Engineer: The target is ribosomal-protein-S18p-alanine acetyltransferase from Moraxella, possibly just one domain: MVKKKSAICDRDFELICQKIAELERSVMPDDPWSATAIQEVLSQFGAGLLINIEGEPNADLGSAVIRGYCIYQIIFEDSELHRIGTHPNFRRQGIARQLLDELIYQVRQAHCQQLLLEVRADNTAAIKLYHQVGLEPFGVRKNYYTSGETICDALIMRLVLNNAKD

The starting design is an 85-residue minibinder: ESRIARKRREVEAKAEEKGIDLSRVEEIMENMSAEEALELLEKLDPDKAEEVEETGNPEAITNALIRAIIFGESDPVREYVEELR

This is the structural model for those sequences.
Amino acid sequence: MVKKKSAICDRDFELICQKIAELERSVMPDDPWSATAIQEVLSQFGAGLLINIEGEPNADLGSAVIRGYCIYQIIFEDSELHRIGTHPNFRRQGIARQLLDELIYQVRQAHCQQLLLEVRADNTAAIKLYHQVGLEPFGVRKNYYTSGETICDALIMRLVLNNAKD
Amino acid sequence: ESRIARKRREVEAKAEEKGIDLSRVEEIMENMSAEEALELLEKLDPDKAEEVEETGNPEAITNALIRAIIFGESDPVREYVEELR
Repeated sequence: MVKKKSAICDRDFELICQKIAELERSVMPDDPWSATAIQEVLSQFGAGLLINIEGEPNADLGSAVIRGYCIYQIIFEDSELHRIGTHPNFRRQGIARQLLDELIYQVRQAHCQQLLLEVRADNTAAIKLYHQVGLEPFGVRKNYYTSGETICDALIMRLVLNNAKD
Repeated sequence: ESRIARKRREVEAKAEEKGIDLSRVEEIMENMSAEEALELLEKLDPDKAEEVEETGNPEAITNALIRAIIFGESDPVREYVEELR
């Protein structure tokens, strides 16, 4: 079940951010976002959240198992995928693809001209997934990821969104 | 710095300058029909309203309306912004 930020009440919102922060430590171990950072990003103008939750549509969000998450932003005609992650126990079940398909639906409904993202150039699994949904290389930021002694470029990928006659 | 981060900061800076609560603007727009959004846009920026109506694109109306509220400097925009506060 995929849910949008607008379907999450204020009480559950803080708990959902904490659950995503817990996932971040296993999904993004080199640079996990904290619950506070996630709350701050999601408070920004145009920020959006998609979560994939195990169970029934009416399930209590407080006890829900989050299988995946996607944090994005839409500002007028531009959109960006900021973060996408899948719970380690639920990988290879198409969850990241479901979240990405829903994101693309959302940005098309908003009449965005493009969707952009930045990804480690060595993250071949993510790049393959992005390519499968139509994102293509657009640019490179040299030596963008500098954690520890390992350096990696950021690949910038873009999906051009020519909505109808737009 | 990414393109959307620059746009975000520009929007946030202008909203702060004008005393606009961006989360309230988002909530209001989410609860507007395309017809209601166009009627408000006609009041705030009639030339832009005519332009986006010709496209037939409801989300273009919403985007133009948000731009007019945040960046517009006409007297109708100033009046509407005061109502938001």

Where does it sit?

Analyst: The binder's first helix lies against the target's strand residues Gln73, Ile75 and Asp78 to Glu80. Its second and fifth helices meet Phe45 and Phe76 in the target's loops, and it also reaches the target's Gln109 to His111. Every structure and effect on binding here is a computed prediction, not a measurement. We compare each design with the best so far, the template.

Engineer: What do R8N, V11I and N63Y do together?

Analyst: They make a poorer predicted binder. In the binder's first helix, Asn8 hydrogen-bonds to the target's Gln73 where Arg8 bonded to Gln44, and Ile11 adds contact with Ile75. In the fifth helix, Tyr63 gains hydrogen bonds to the target backbone. These contacts don't explain the decline.

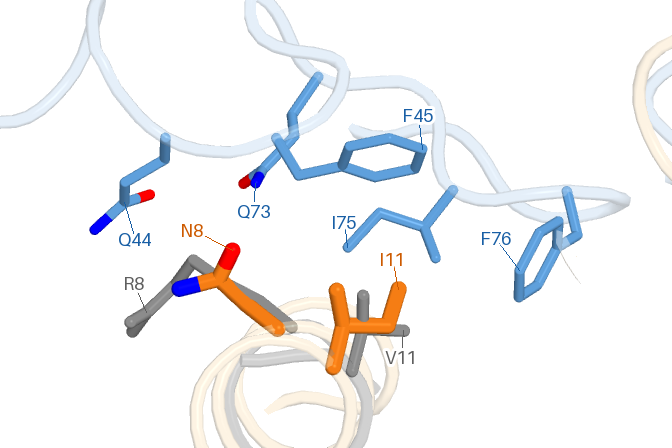
R8N and V11I near the target's Gln44, Phe45, Gln73, Ile75 and Phe76, with old side chains gray, new ones orange and target residues blue. The close-ups each come from a single predicted structure, whose polar contacts are dashed; only those that persist from model to model count as bonds in the text.

Engineer: And S2R, V11N and R67Y?

Analyst: That design is a far poorer predicted binder, with no reliable placement on the target. The substitutions put a polar amide where the binder's Val11 met the target's Phe45 and Phe76, remove the charge that paired with Glu77, and replace the serine bonded to Glu80. Any of these could matter.

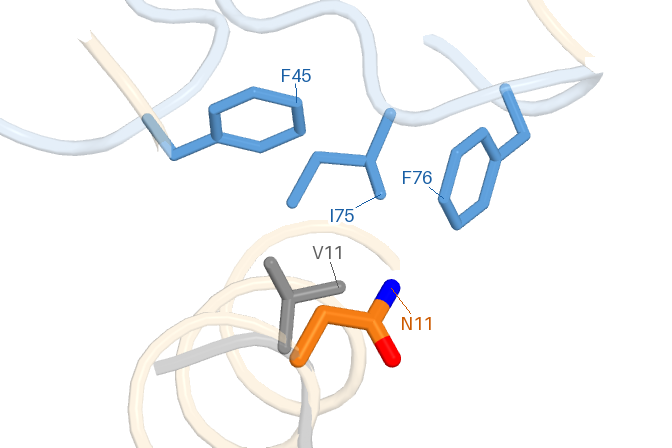
V11N laid onto the earlier design's pose, beside the target's Phe45, Ile75 and Phe76.

Engineer: What about N57G alone?

Analyst: It gives a better predicted binder and becomes the template. The binder's Asn57, in the loop before the fifth helix, rested against the target's His111. Gly57 makes no lasting contact, but the binder's Thr55, Ala60 and Asn63 gain backbone hydrogen bonds involving the target's His111, Gln109 and Phe76, respectively. Glycine's flexibility may let this region settle closer, though the binder's Ser2 loses its bond to Glu80.

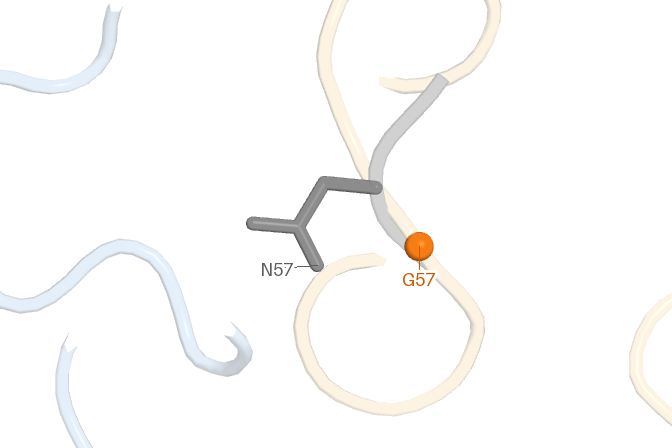
N57G with the old binder laid onto the new pose, and no target residue near enough to draw.

Engineer: How do S2E, V11I and F71Y fare?

Analyst: The result is a much poorer predicted binder. Near the binder's N-terminus, Glu2 brings negative charge close to the target's Glu80 and Glu118, so repulsion is plausible. The binder's Ile11 adds contact with Ile75 and Tyr71 stays on Phe76, but Asn63 loses its bond to the Phe76 backbone.

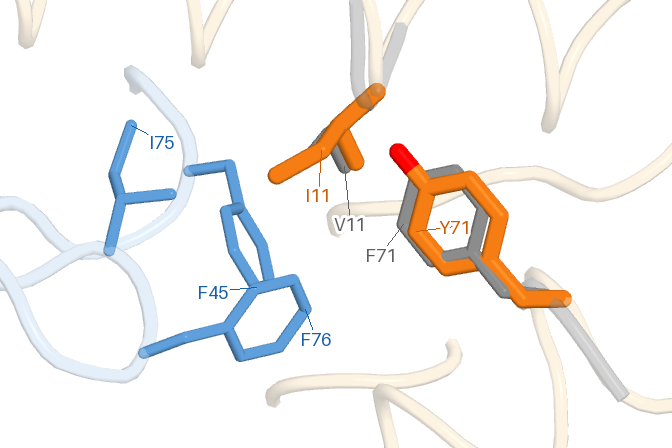
V11I and F71Y with the target's Phe45, Ile75 and Phe76.

Engineer: Take S2G, L22M and N63I.

Analyst: This too is a far poorer predicted binder. The binder's Ile63 still touches the target's Phe76, but its side chain cannot replace asparagine's hydrogen bonds to the Phe76 and Ala110 backbone. Gly2 only grazes the target. In the second helix, Met22 stays on Phe45 while Glu26 loses both Phe45 and Gly46. The lost polar anchors may contribute.

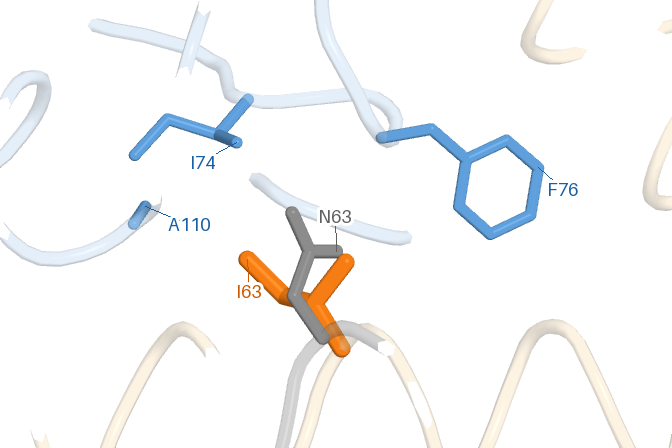
N63I beside the target's Ile74, Phe76 and Ala110.

Engineer: What happens with R8N, I66A and F71Y?

Analyst: We get a better predicted binder, and all three enter the template. The binder's Asn8 bonds to the target's Gln73 instead of Gln44, and Tyr71 remains on Phe76. Ala66 largely gives up isoleucine's contact with Phe45, but the binder's Met29 now reaches Phe45, Ile70 reaches Phe76, and Ser2 regains Glu80. The smaller alanine may make room for its neighbors. R8N and F71Y each appeared in a poorer design, so no single substitution can take the credit.

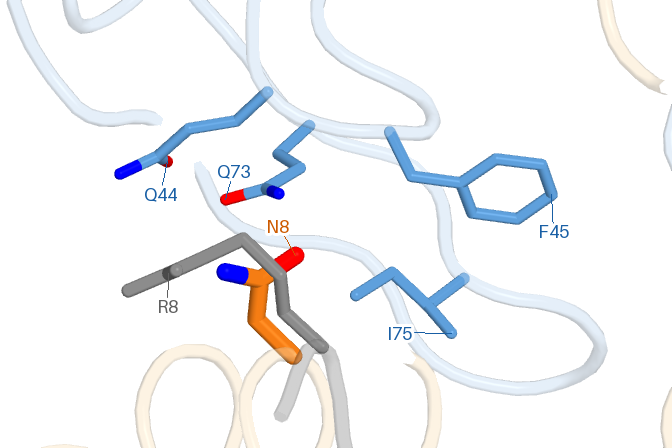
R8N among the target's Gln44, Phe45, Gln73 and Ile75.

Engineer: And R3Y, I4L and E59Q?

Analyst: Together they yield a poorer predicted binder. The binder's Tyr3 keeps arginine's packing against the target's Asp78 and Leu116 without the salt bridge. Leu4 meets the same strand residues as Ile4, and Gln59 shifts from Gln109 to Ala110 and His111. The binder's Val11 loses Phe76 and Thr55 loses His111, suggesting a wider disturbance of the fit.

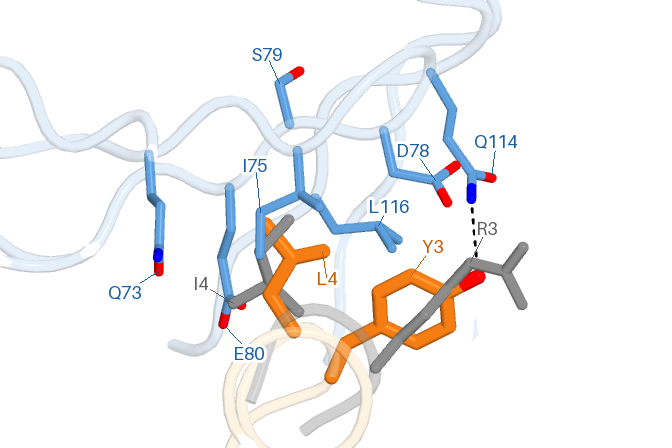
I4L and R3Y near the target's Gln73, Ile75, Asp78, Glu80 and Leu116.

Engineer: Suppose I4L comes with E12Q and L22I instead.

Analyst: Then it is a much poorer predicted binder. The binder's Leu4 and Ile22 keep their predecessors' partners, and Gln12 only brushes the target's Phe45. However, the binder's Asn8 loses its bond to Gln73 and Met29 leaves Phe45. Changed side-chain branching may displace neighbors even when the greasy character is preserved.

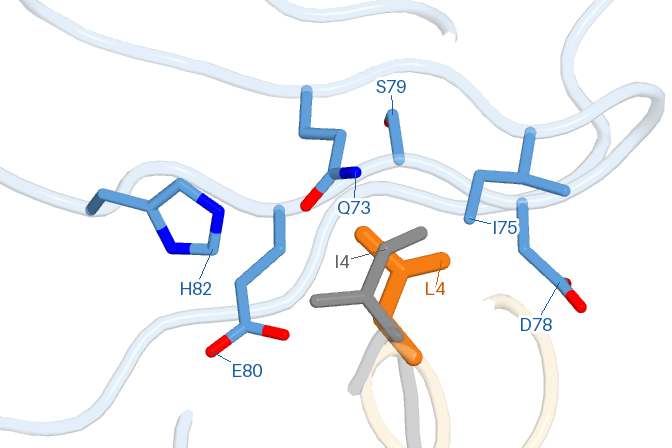
I4L against the target's Gln73, Ile75 and Asp78 to Glu80.

Engineer: What comes of I4T, E26M and A60L?

Analyst: A poorer predicted binder. The binder's Thr4 gains a hydrogen bond to the target's Glu80 but drops Asp78 and Ser79. Met26 lies along Ser43 to Phe45 without glutamate's bond to the Gly46 backbone. Leu60 stays on His111 but loses the backbone bond to Gln109, perhaps because its bulk holds the chains apart.

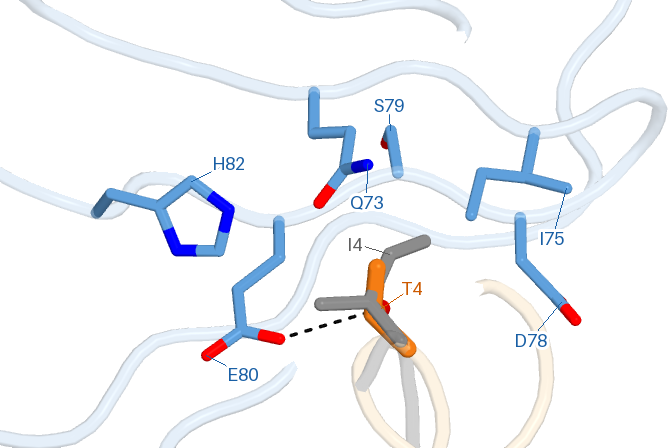
I4T with the target's Gln73, Ile75 and Asp78 to Glu80.

Engineer: Does R67K change anything?

Analyst: It is about as good a predicted binder as the template, which keeps arginine. From the binder's fifth helix, either residue lies against the target's Phe76 and forms a salt bridge with Glu77. A long, positively charged side chain seems sufficient.

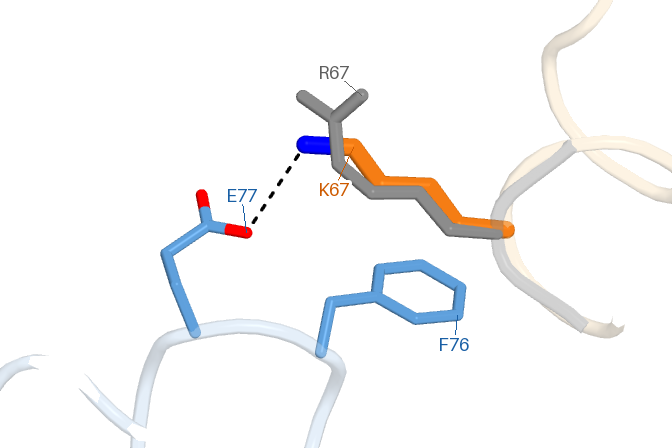
R67K beside the target's Phe76 and Glu77.

Engineer: And I70M, in the same helix?

Analyst: That one substitution makes a far poorer predicted binder. The binder's Ile70 touches both Phe45 and Phe76 of the target, whereas Met70 touches only Phe76. Both are hydrophobic, so the branched, less flexible isoleucine probably fills the space between the rings better.

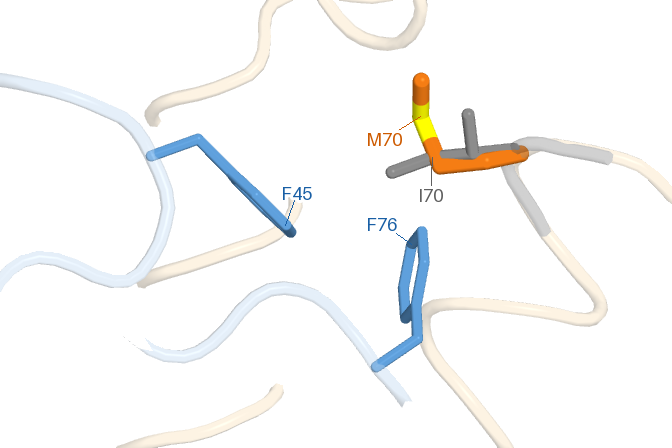
I70M with the target's Phe45 and Phe76.

Engineer: How about I4N, V52Q and A60Y?

Analyst: The design is a much poorer predicted binder. The binder's Asn4 bonds to the target's Gln73 backbone but covers less of the strands. Gln52 loses valine's faint contact with His111, and Tyr60, like Leu60 before it, lacks the backbone bond to Gln109. The binder's Ile70 also leaves Phe76. Reduced packing and crowding at position 60 are both possible causes.

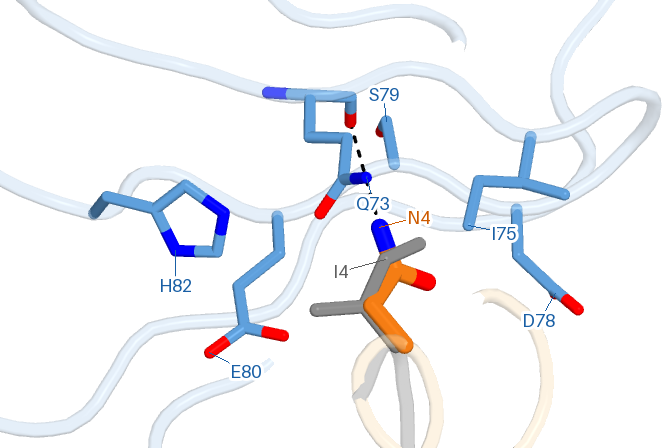
I4N near the target's Gln73, Ile75 and Glu80.

Engineer: What does R3M do by itself?

Analyst: It is neither a better nor a poorer predicted binder, so Arg3 stays in the template. The binder's Met3 still lies against the target's Asp78 and Leu116, although the salt bridge is gone. That suggests the charge is dispensable when the packing remains.

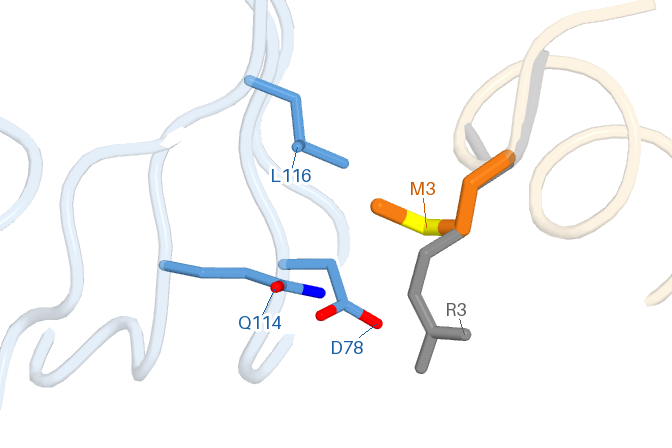
R3M beside the target's Asp78, Gln114 and Leu116.

Engineer: And V11R by itself?

Analyst: It produces a far poorer predicted binder. The binder's Arg11 still contacts the target's Phe45 and Phe76, but puts a long, charged side chain where a compact hydrophobic one sat. Along the same helix, the binder's Arg3 loses Asp78, and neighboring Ser2 loses Glu80, so arginine may push this end out of position.

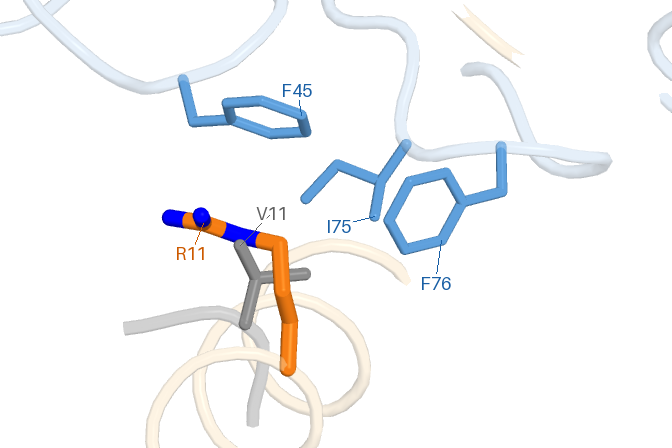
V11R with the target's Phe45, Ile75 and Phe76.

Engineer: Consider I4V, M29Q and G56K.

Analyst: They give a poorer predicted binder. The binder's Val4 keeps isoleucine's partners, but the polar Gln29 scarcely reaches the target's Phe45, and Ile70 loses Phe76. Lys56 leans on His111 while Thr55 loses its bond there. Weaker coverage of the aromatic rings may be part of the cost.

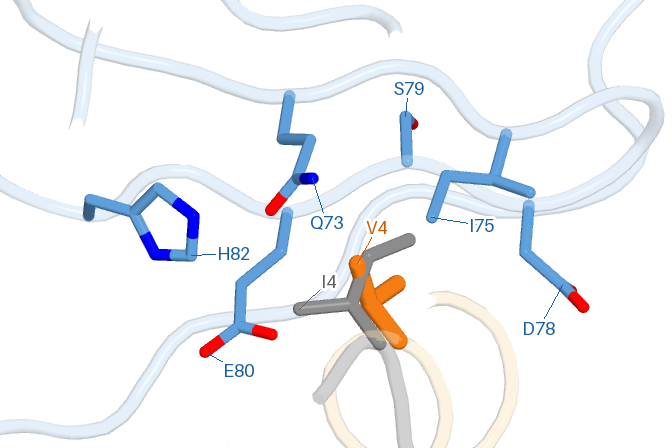
I4V against the target's Gln73, Ile75 and Asp78 to Glu80.

Engineer: What about N63F, I70R and Y71F?

Analyst: That is a much poorer predicted binder, and its position on the target is uncertain. The binder's Phe63 cannot make asparagine's side-chain hydrogen bonds, and Arg70 puts charge where isoleucine met the target's Phe45 and Phe76. Either could be disruptive, while Phe71 simply restores the starting residue.

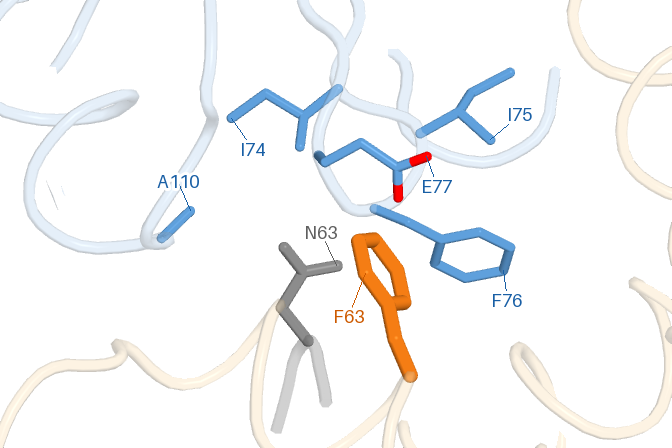
N63F laid onto the earlier design's pose, near the target's Phe76, Glu77 and Ala110.

Engineer: And S2K, N8V and I70D?

Analyst: Again a far poorer predicted binder, with no trustworthy pose. The binder's Lys2 replaces the serine bonded to the target's Glu80, Val8 lacks the amide that bonded to Gln73, and Asp70 puts a carboxylate in a hydrophobic position. Given the result with methionine, position 70 is a likely contributor.

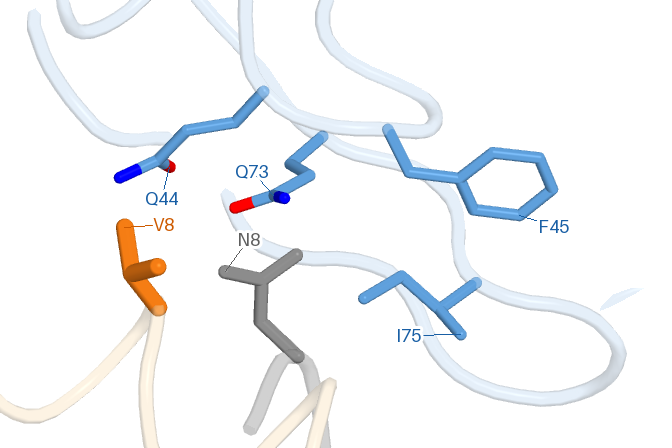
N8V laid onto the earlier design's pose, near the target's Gln44, Phe45, Gln73 and Ile75.

Engineer: How do V11F, L22I and R67D turn out?

Analyst: They make a much poorer predicted binder. The binder's Phe11 keeps both target phenylalanines, but Ile22 nearly loses Phe45, Met29 leaves it, and Asn8 and Glu26 lose their hydrogen bonds. Asp67 replaces the salt bridge to the target's Glu77 with a like charge. Both crowding and charge reversal may hurt.

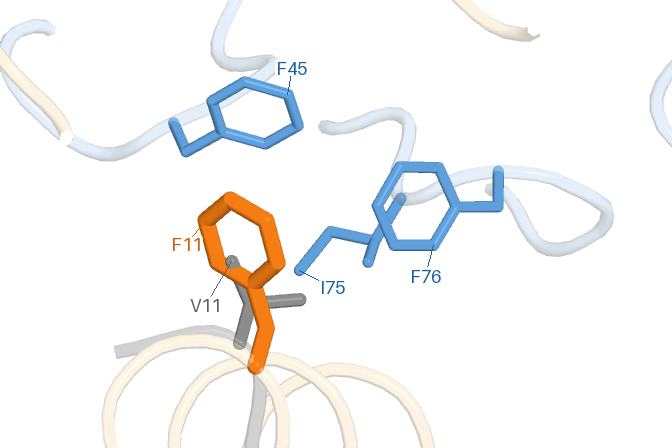
V11F beside the target's Phe45, Ile75 and Phe76.

Engineer: Which design is best overall?

Analyst: The template carrying N57G, R8N, I66A and F71Y is a far better predicted binder than the start, with a confidently modelled interface: ESRIARKNREVEAKAEEKGIDLSRVEEIMENMSAEEALELLEKLDPDKAEEVEETGGPEAITNALARAIIYGESDPVREYVEELR

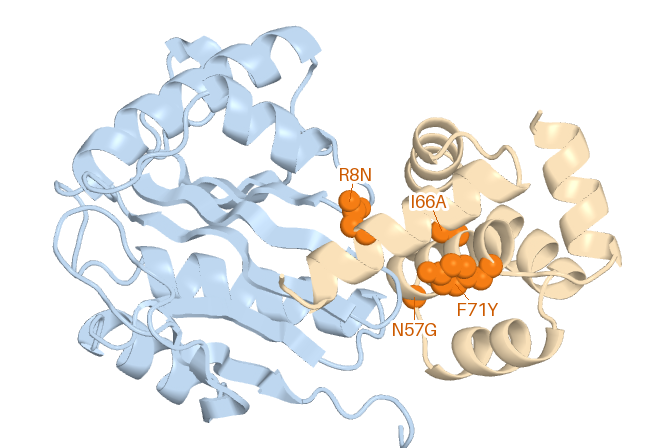
The whole final complex, with the target pale blue, the binder pale orange and side chains that differ from the start as orange spheres.

Engineer: So what does this target want from a binder?

Analyst: The predictions favor well-fitted hydrophobic side chains around the target's Phe45 and Phe76. The clearest are the binder's Val11 and Ile70, supported by Leu22, Met29 and an aromatic residue at 71, with alanine at 66 in the best design. Ile4 covers the target's strands, and every design replacing it fares worse, though always with other substitutions present.

Around that core, they favor glycine at binder position 57, a small residue at 60, and hydrogen bonds from Ser2, Asn8, Glu26 and Asn63. The binder's Lys7 pairs with the target's Glu77 and Asp78, and either arginine or lysine suits position 67, while position 3 tolerates uncharged methionine. Avoid arginine at 11 and methionine at 70. On less direct evidence, also avoid charge at 70, bulk at 60, and acidic residues at 2 or 67, where they face the target's glutamates.